Scientist: The target is a PII-like signaling protein from Pseudomonas: MNGFQLTFFTEQSTNYQHLPLGEWLVDFAKRQGVLGATLVSGTEGLDHLGHLHTAHFLSGADHPVTVTISTDEIGCDRLLEALAKESFSLSHIKLPIEYGRVGQAKN

The starting nanobody, numbered sequentially along the chain, is: QVQLVESGGGLVQPGGRLRLSCAASGFTDEIDAMQWYRQSPGTERELVAAILIGTGDTDYGDSVKGRFTISRDNAKTTVYLEMNSLKPEDTATYYCSAIANFRRYWGRGTQVTVSS

Co-folded model of the target and the binder:
């Protein structure tokens, strides 16, 4: 089946409507009728002393958060239309995908 | 086999009320979400209302917010759309949709006509 994968980039410390923005986005996307959504907190490199090594270290640590959303065409159009009405700005990637299921359905 | 069956459509005067039902049957996977869409001739399908079956969280299209209410039964197999303060612009075929295990399912639709 053909669809889209949307990937949104935010940070752990960014909030929207009393939730971390990544968590809000997963919940919001589910309400718009997407097929699935995954939130991942990025790992940052640590040295042998436990110090964080990224470009972010000197400016204060904040964990990158990625939200990946799988949709059919209707879900993608609905989600992007609905997000355009919200009061934040997020970078995203939209990829065309082919998706499916493997194995046998359980009772 | 998987089925979504809508009912409750009909003819109603402006300012009137209707209640649509969508009964889901034959699902072997847990239903994640159910939605109502509508379509008038010459337009694209428009989301009307959505509900997450597990949590009961809801969302609505801008044109119906405050007038329509989506709900679910206790068995989580039927969703309802309470339509209040109906307008001629609400005239459309209303479709039930469900998301389960990476698939979208559609009902055949029910007609709602708002006219004097």
């Amino acid at each position: 089946m053909n669809g889209f994968q949307l990937t949104f980039f935010t940070e752990q410390s960014t909030n929207y409507q009393h939730l971390p923005l990544g968590e809000w986005l997963v919940d919001f996307a589910k309400r718009q009728g997407v097929l699935g959504a995954t939130l991942v907190s990025g790992t940052e490199g640590l040295d042998h002393l436990g110090h964080l090594h990224t470009a972010h270290f000197l400016s204060g640590a904040d964990h990158p958060v990625t939200v990946t959303i799988s949709t059919d065409e209707i879900g993608c159009d609905r989600l992007l239309e609905a997000l355009a009405k919200e009061s934040f700005s997020l970078s995203h990637i939209k990829l065309p995908i082919e998706y499916g299921r493997v194995g046998q359905a359980k009772n | 086999q998987v089925q979504l069956v809508e009912s409750g459509g009909g003819l109603v005067q402006p300012g009137g009320r209707l209640r649509l039902s969508c009964a889901a049957s034959g699902f072997t996977d847990e239903i994640d979400a159910m939605q109502w869409y509508r379509q008038s001739p010459g337009t694209e399908r428009e989301l009307v209302a959505a509900i997450l079956i597990g949590t009961g969280d809801t969302d609505y299209g801008d044109s119906v917010k405050g007038r329509f209410t989506i709900s679910r039964d206790n068995a989580k197999t039927t969703v309802y759309l309470e339509m209040n303060s109906l307008k001629p612009e609400d005239t459309a075929t209303y479709y039930c949709s469900a998301i389960a295990n990476f698939r979208r399912y559609w009902g055949r639709g029910t007609q709602v006509t708002v006219s004097s």

All structures and binding effects here come from prediction, not laboratory measurement.

In the first round, is the I99->F, R104->M variant predicted to bind more strongly than the starting design?

Colleague: No, more weakly. Binder I99 rests against target L35, while R104 forms a salt bridge with target D72 and a hydrogen bond to the G33 backbone. Methionine can supply neither, and phenylalanine may crowd L35. The variant has no reliable placement, so these are inferences, and the start remains the reference.

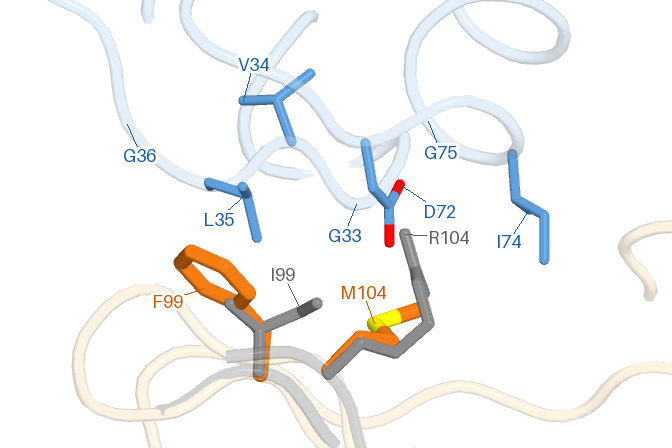
I99->F and R104->M overlaid on the reference pose near target G33, L35 and D72, with old side chains gray, new ones orange and target residues blue. The close-ups each come from a single predicted structure, whose polar contacts are dashed; the text goes by what most predictions agree on, which may be fewer bonds.

Scientist: Suppose I introduce L52->W and D57->K. What happens to binding?

Colleague: Predicted binding decreases. In CDR2, L52 lies against target K30 and R31, and D57 grazes R31. The new binding arrangement is uncertain, but a bulky ring and an added positive charge plausibly suit this basic patch poorly.

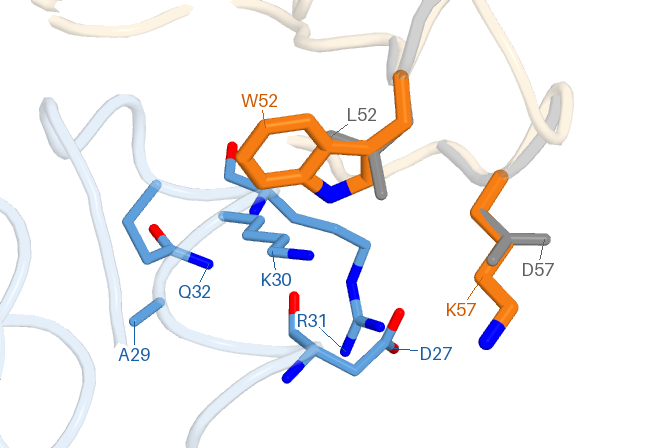
L52->W and D57->K overlaid on the reference pose near target K30 and R31.

Scientist: I'm considering ordering D29->Q, L52->Y, N101->Y. Better or worse than the reference?

Colleague: Worse; modelled binding drops. Binder D29 pairs with target R101, which binder N101 also touches. Glutamine removes the charge for that pairing, and position 52 again gets a large ring. Without a dependable pose, I can't apportion the blame.

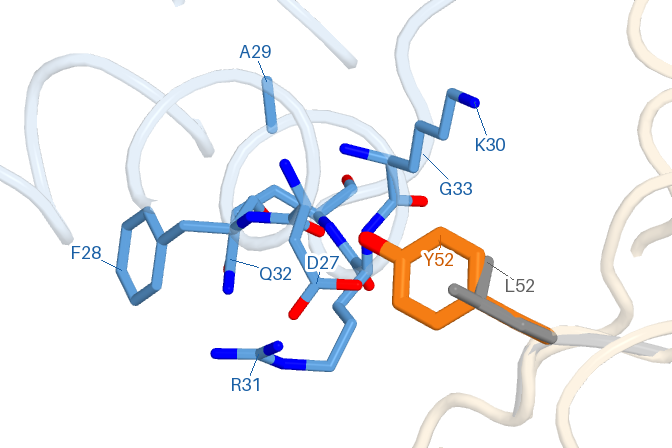
L52->Y overlaid on the reference pose near target K30 and R31.

Scientist: After F102->L and R103->V, does binding go down?

Colleague: Yes, it is predicted to. In CDR3, F102 nestles against target L35, S70 and Y99, and R103 touches target M1. Leucine stays hydrophobic but may cover that surface less well than a flat ring, though the variant's position is unresolved.

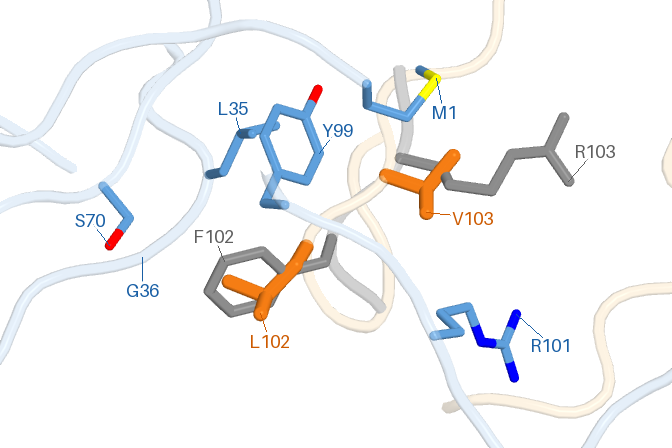
F102->L and R103->V near target M1, L35, S70 and Y99.

Scientist: Is D29->E, Q35->T, F102->T expected to be stronger than the reference?

Colleague: No, weaker, with no trustworthy pose. Glutamate keeps the charge that binder D29 offers target R101, and binder Q35 only brushes target G33. I suspect the small, polar threonine replacing F102's ring, but nothing isolates it.

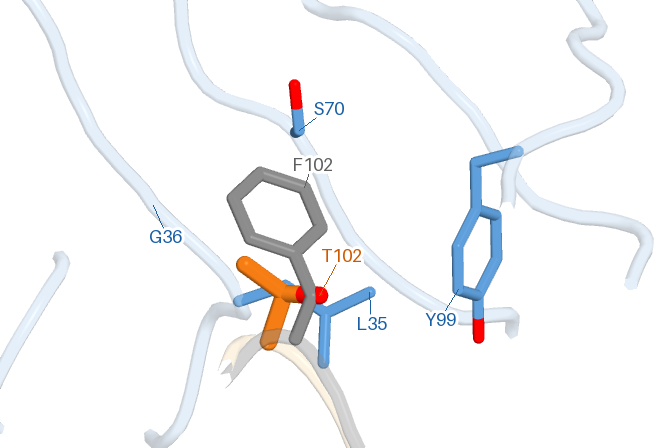
F102->T overlaid on the reference pose near target L35, S70 and Y99.

Scientist: What happens if I introduce I99->T, F102->L and R103->Y?

Colleague: Computed binding decreases. Binder I99 and F102 both lean on target L35, so shrinking both probably weakens that hydrophobic contact. The complex is too uncertain to say whether tyrosine keeps R103's contact with target M1.

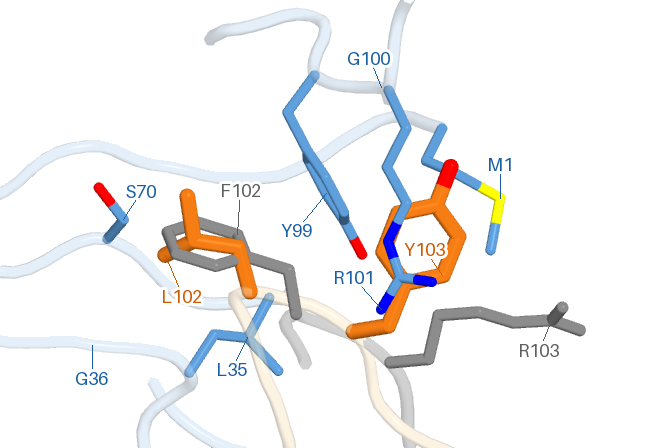
F102->L and R103->Y near target M1, L35 and Y99.

Scientist: Would L52->D with R103->E bind better or worse than the reference?

Colleague: Far better, by prediction. D52 keeps leucine's contact with target K30 and adds a salt bridge to it. E103 trades target M1 for a salt bridge with target R101, while binder D29 loses its own. Binder D59 also pairs with target R78. Both swaps put acids beside basic residues, a likely reason for their joint gain. This becomes the reference.

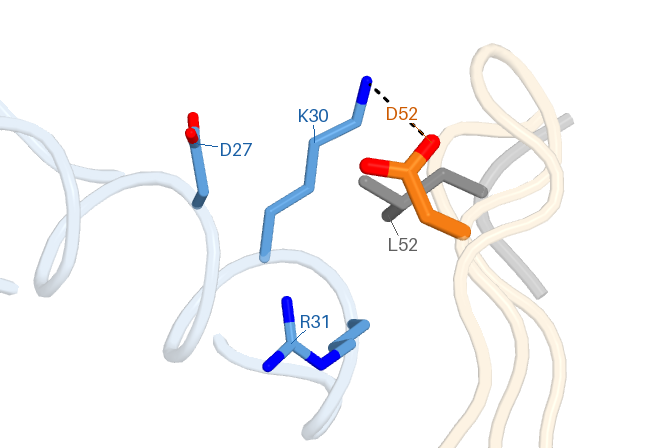
L52->D near target K30 and R31.

Scientist: With A50->E and I99->Q, does binding fall?

Colleague: Yes, predicted binding falls steeply, and no pose is convincing. Binder A50 skims target R31, and I99 sits against target G33 and L35. Glutamate may not fit despite its suitable charge, and glutamine puts a polar group on a hydrophobic contact.

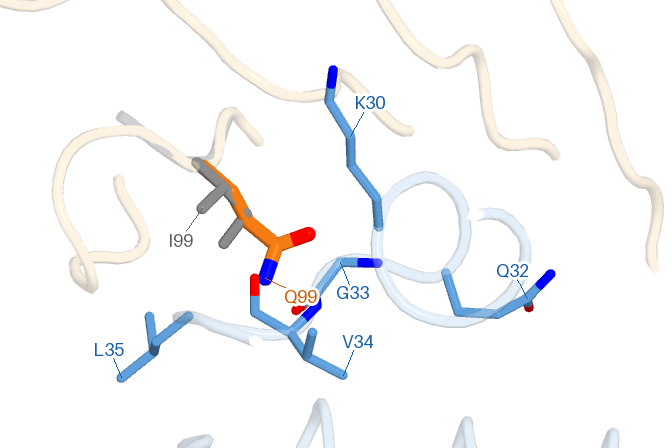
I99->Q overlaid on the reference pose near target G33 and L35.

Scientist: Is T28->L, N101->K a stronger binder than the reference?

Colleague: No, they are computed to be about equivalent. Position 28 loses a faint contact with target N107. Binder N101 has a backbone hydrogen bond to target R101; lysine instead lies against R101 and N107, bringing like charges together. Binder Q35 gains a hydrogen bond to the target R31 backbone, while contacts with target R78 are lost. These changes may cancel, and the reference stays.

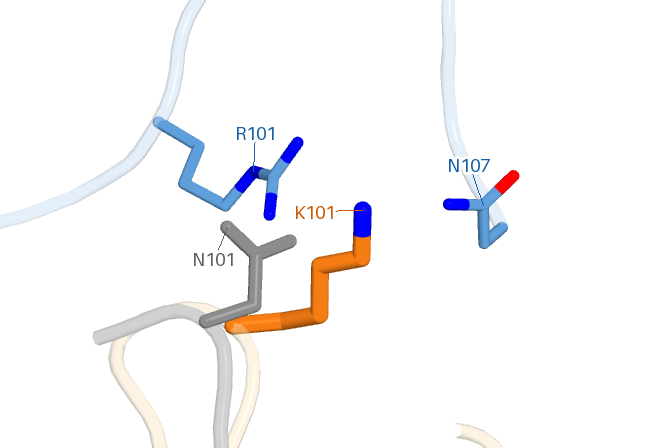
N101->K near target R101 and N107.

Scientist: I'm planning T58->S, D59->T and F102->Y. What happens?

Colleague: Modelled binding decreases sharply. Binder T58 is marginal, but D59 hydrogen-bonds to target Q32 and pairs with R78. Threonine removes that charge, while tyrosine adds a hydroxyl to the ring beside target L35. Either could hurt; the variant can't be placed with confidence.

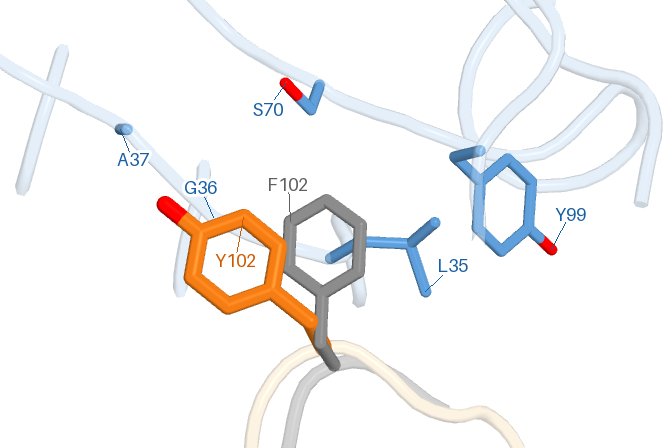
F102->Y near target L35, G36, S70 and Y99.

Scientist: Should I expect better or worse from D32->E with I51->L?

Colleague: Much worse, in the prediction. Binder D32 grazes target K30, whereas E32 grazes L35, and position 51 loses its light touch on target R31. Such small contact changes don't explain so large a drop.

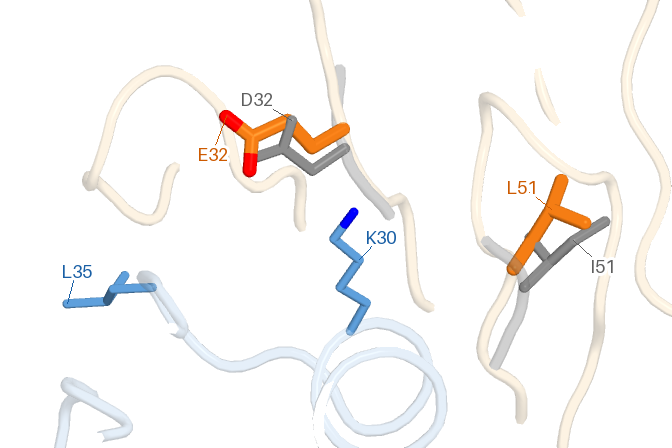
D32->E and I51->L near target K30 and L35.

Scientist: After A50->P, T58->R and N101->D, does binding go down?

Colleague: No, it is predicted to go up. P50 settles against target R31 and Q32, which alanine scarcely reaches. D101 keeps the backbone hydrogen bond and adds salt bridges with target R101 and K106. R58 remains peripheral, and framework E44 replaces binder D59 as the partner of target R78. Closer packing and matched charge probably both help. All three swaps enter the reference.

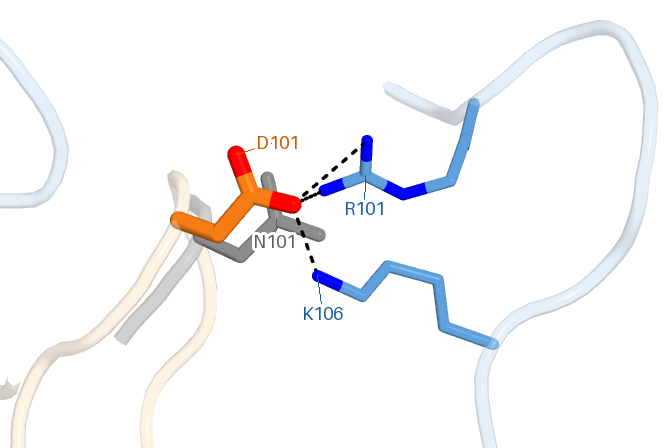
N101->D near target R101 and K106.

Scientist: Is D52->L, F102->Y stronger than the reference?

Colleague: No, its computed binding is far weaker. Leucine still touches target K30 and R31 but gives up the K30 salt bridge. Y102 keeps target L35 and G36 but loses S70 and Y99, perhaps because its hydroxyl shifts the ring. The two effects can't be separated.

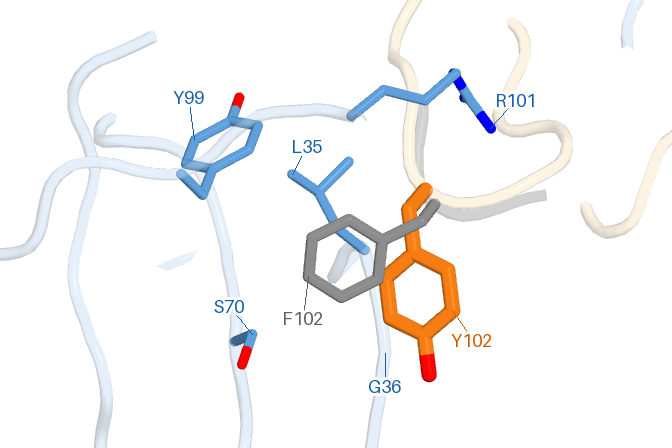
F102->Y near target L35, G36, S70 and Y99.

Scientist: What if I introduce D59->P and Y105->F?

Colleague: Predicted binding decreases greatly, with no credible pose. Binder D59 now has a salt bridge with target R31 alongside its Q32 hydrogen bond. Proline offers neither and may distort the strand. Y105 has no lasting target contact, making position 59 the likelier cause.

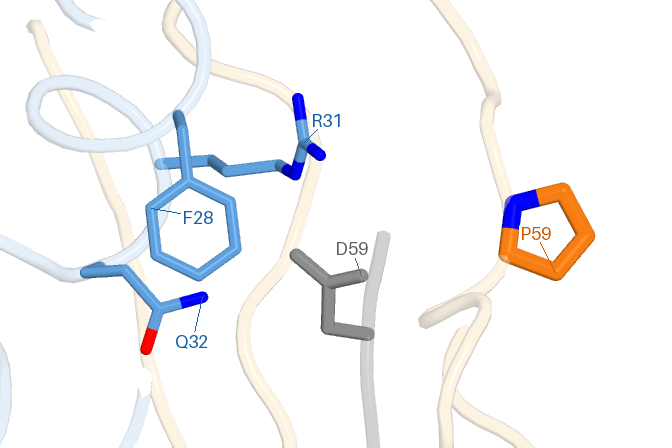
D59->P overlaid on the reference pose near target F28, R31 and Q32.

Scientist: I'm weighing an order for G54->D, D57->N. Better or worse?

Colleague: Better; modelled binding improves. Glycine makes no consistent contact, whereas D54 joins binder D52 in pairing with target K30. Position 57 only brushes target R31 before and after. The new salt bridge is the likely benefit, although binder E44 now sits near the like-charged target E81. Both swaps join the reference.

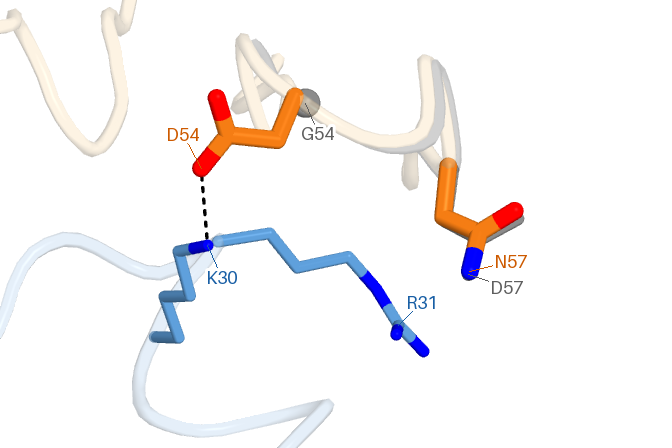
G54->D and D57->N near target K30 and R31.

Scientist: With P50->G and Y105->W, does binding go down?

Colleague: Yes, a long way in the prediction. Glycine keeps only a trace of proline's contact with target R31 and none with Q32. Binder A33 and Q35 lose their hold on those residues too, and the salt bridge from binder E44 to target R78 disappears. Neither residue at 105 steadily touches the target, so lost packing around 50 seems the better explanation.

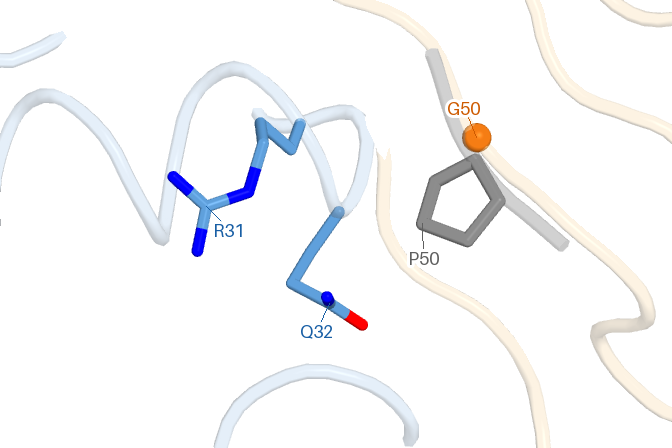
P50->G near target R31 and Q32.

Scientist: Is Q35->D, D59->E stronger than the reference?

Colleague: No, it is expected to be much weaker, and its placement is doubtful. Binder Q35 rests against target Q32, while D59 engages target F28, R31 and Q32. Glutamate keeps the charge but may overreach, and aspartate at 35 may be too short or too charged.

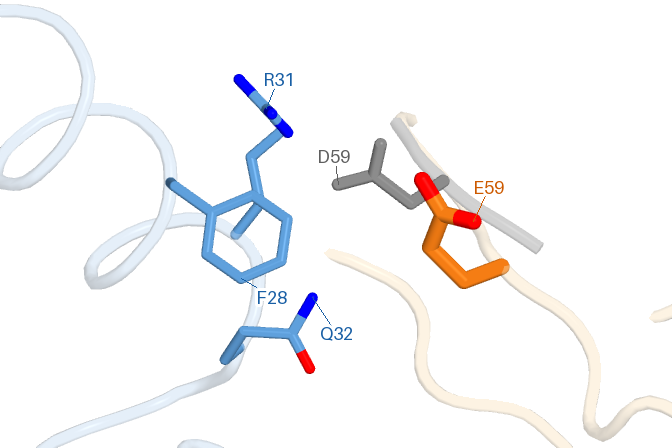
D59->E near target F28, R31 and Q32.

Scientist: What happens with P50->L and D101->Y?

Colleague: Computed binding decreases heavily. Leucine touches target R31 but loses Q32. Tyrosine lies against target R101 without aspartate's salt bridges or backbone hydrogen bond. Binder D29 switches from target K106 to R101, evidently not enough to compensate.

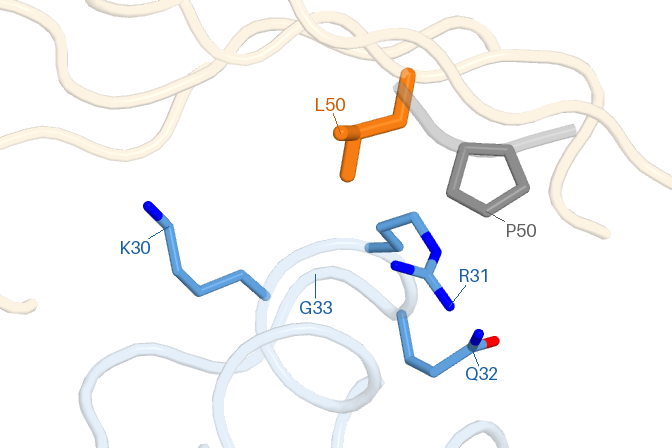
P50->L near target R31 and Q32.

Scientist: Which design comes out best overall?

Colleague: The one carrying A50->P, L52->D, G54->D, D57->N, T58->R, N101->D and R103->E. It has a confidently modelled interface and is predicted to bind far better than the start.

Its sequence is: QVQLVESGGGLVQPGGRLRLSCAASGFTDEIDAMQWYRQSPGTERELVAPIDIDTGNRDYGDSVKGRFTISRDNAKTTVYLEMNSLKPEDTATYYCSAIADFERYWGRGTQVTVSS

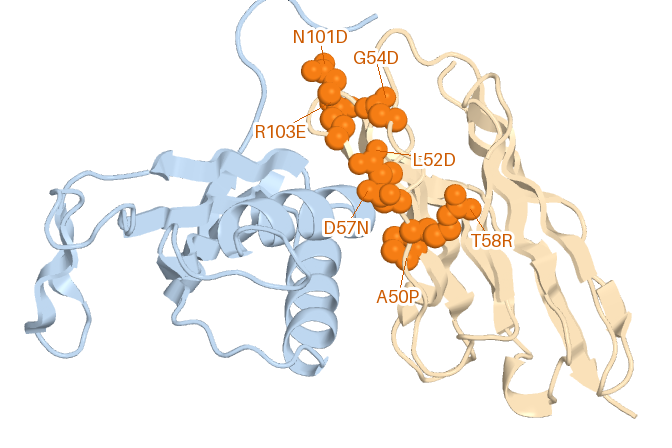
The whole final complex, with the target pale blue, the binder pale orange and side chains that differ from the start as orange spheres.

Scientist: So what does this target want from a binder?

Colleague: The predictions favor short acids facing its basic residues: binder D52 and D54 at target K30, D59 at R31 and Q32, and D101 at R101 and K106, with D29 also reaching K106. They favor compact packing from binder P50 against target R31 and Q32, and hydrophobic I99 and F102 over target L35, with the ring extending to S70 and Y99.

Binder R104 supplies the positive charge for target D72. The framework matters too: Y37, R45, L47 and W106 cover target I74 and R78 between them, while E44 and D62 pair with target R78 and K85.

The predictions argue against large rings at binder 52, glycine or larger side chains at 50, and replacing D59, I99 or F102, even with close relatives. Every round combines swaps, so these preferences are inferred from groups of changes.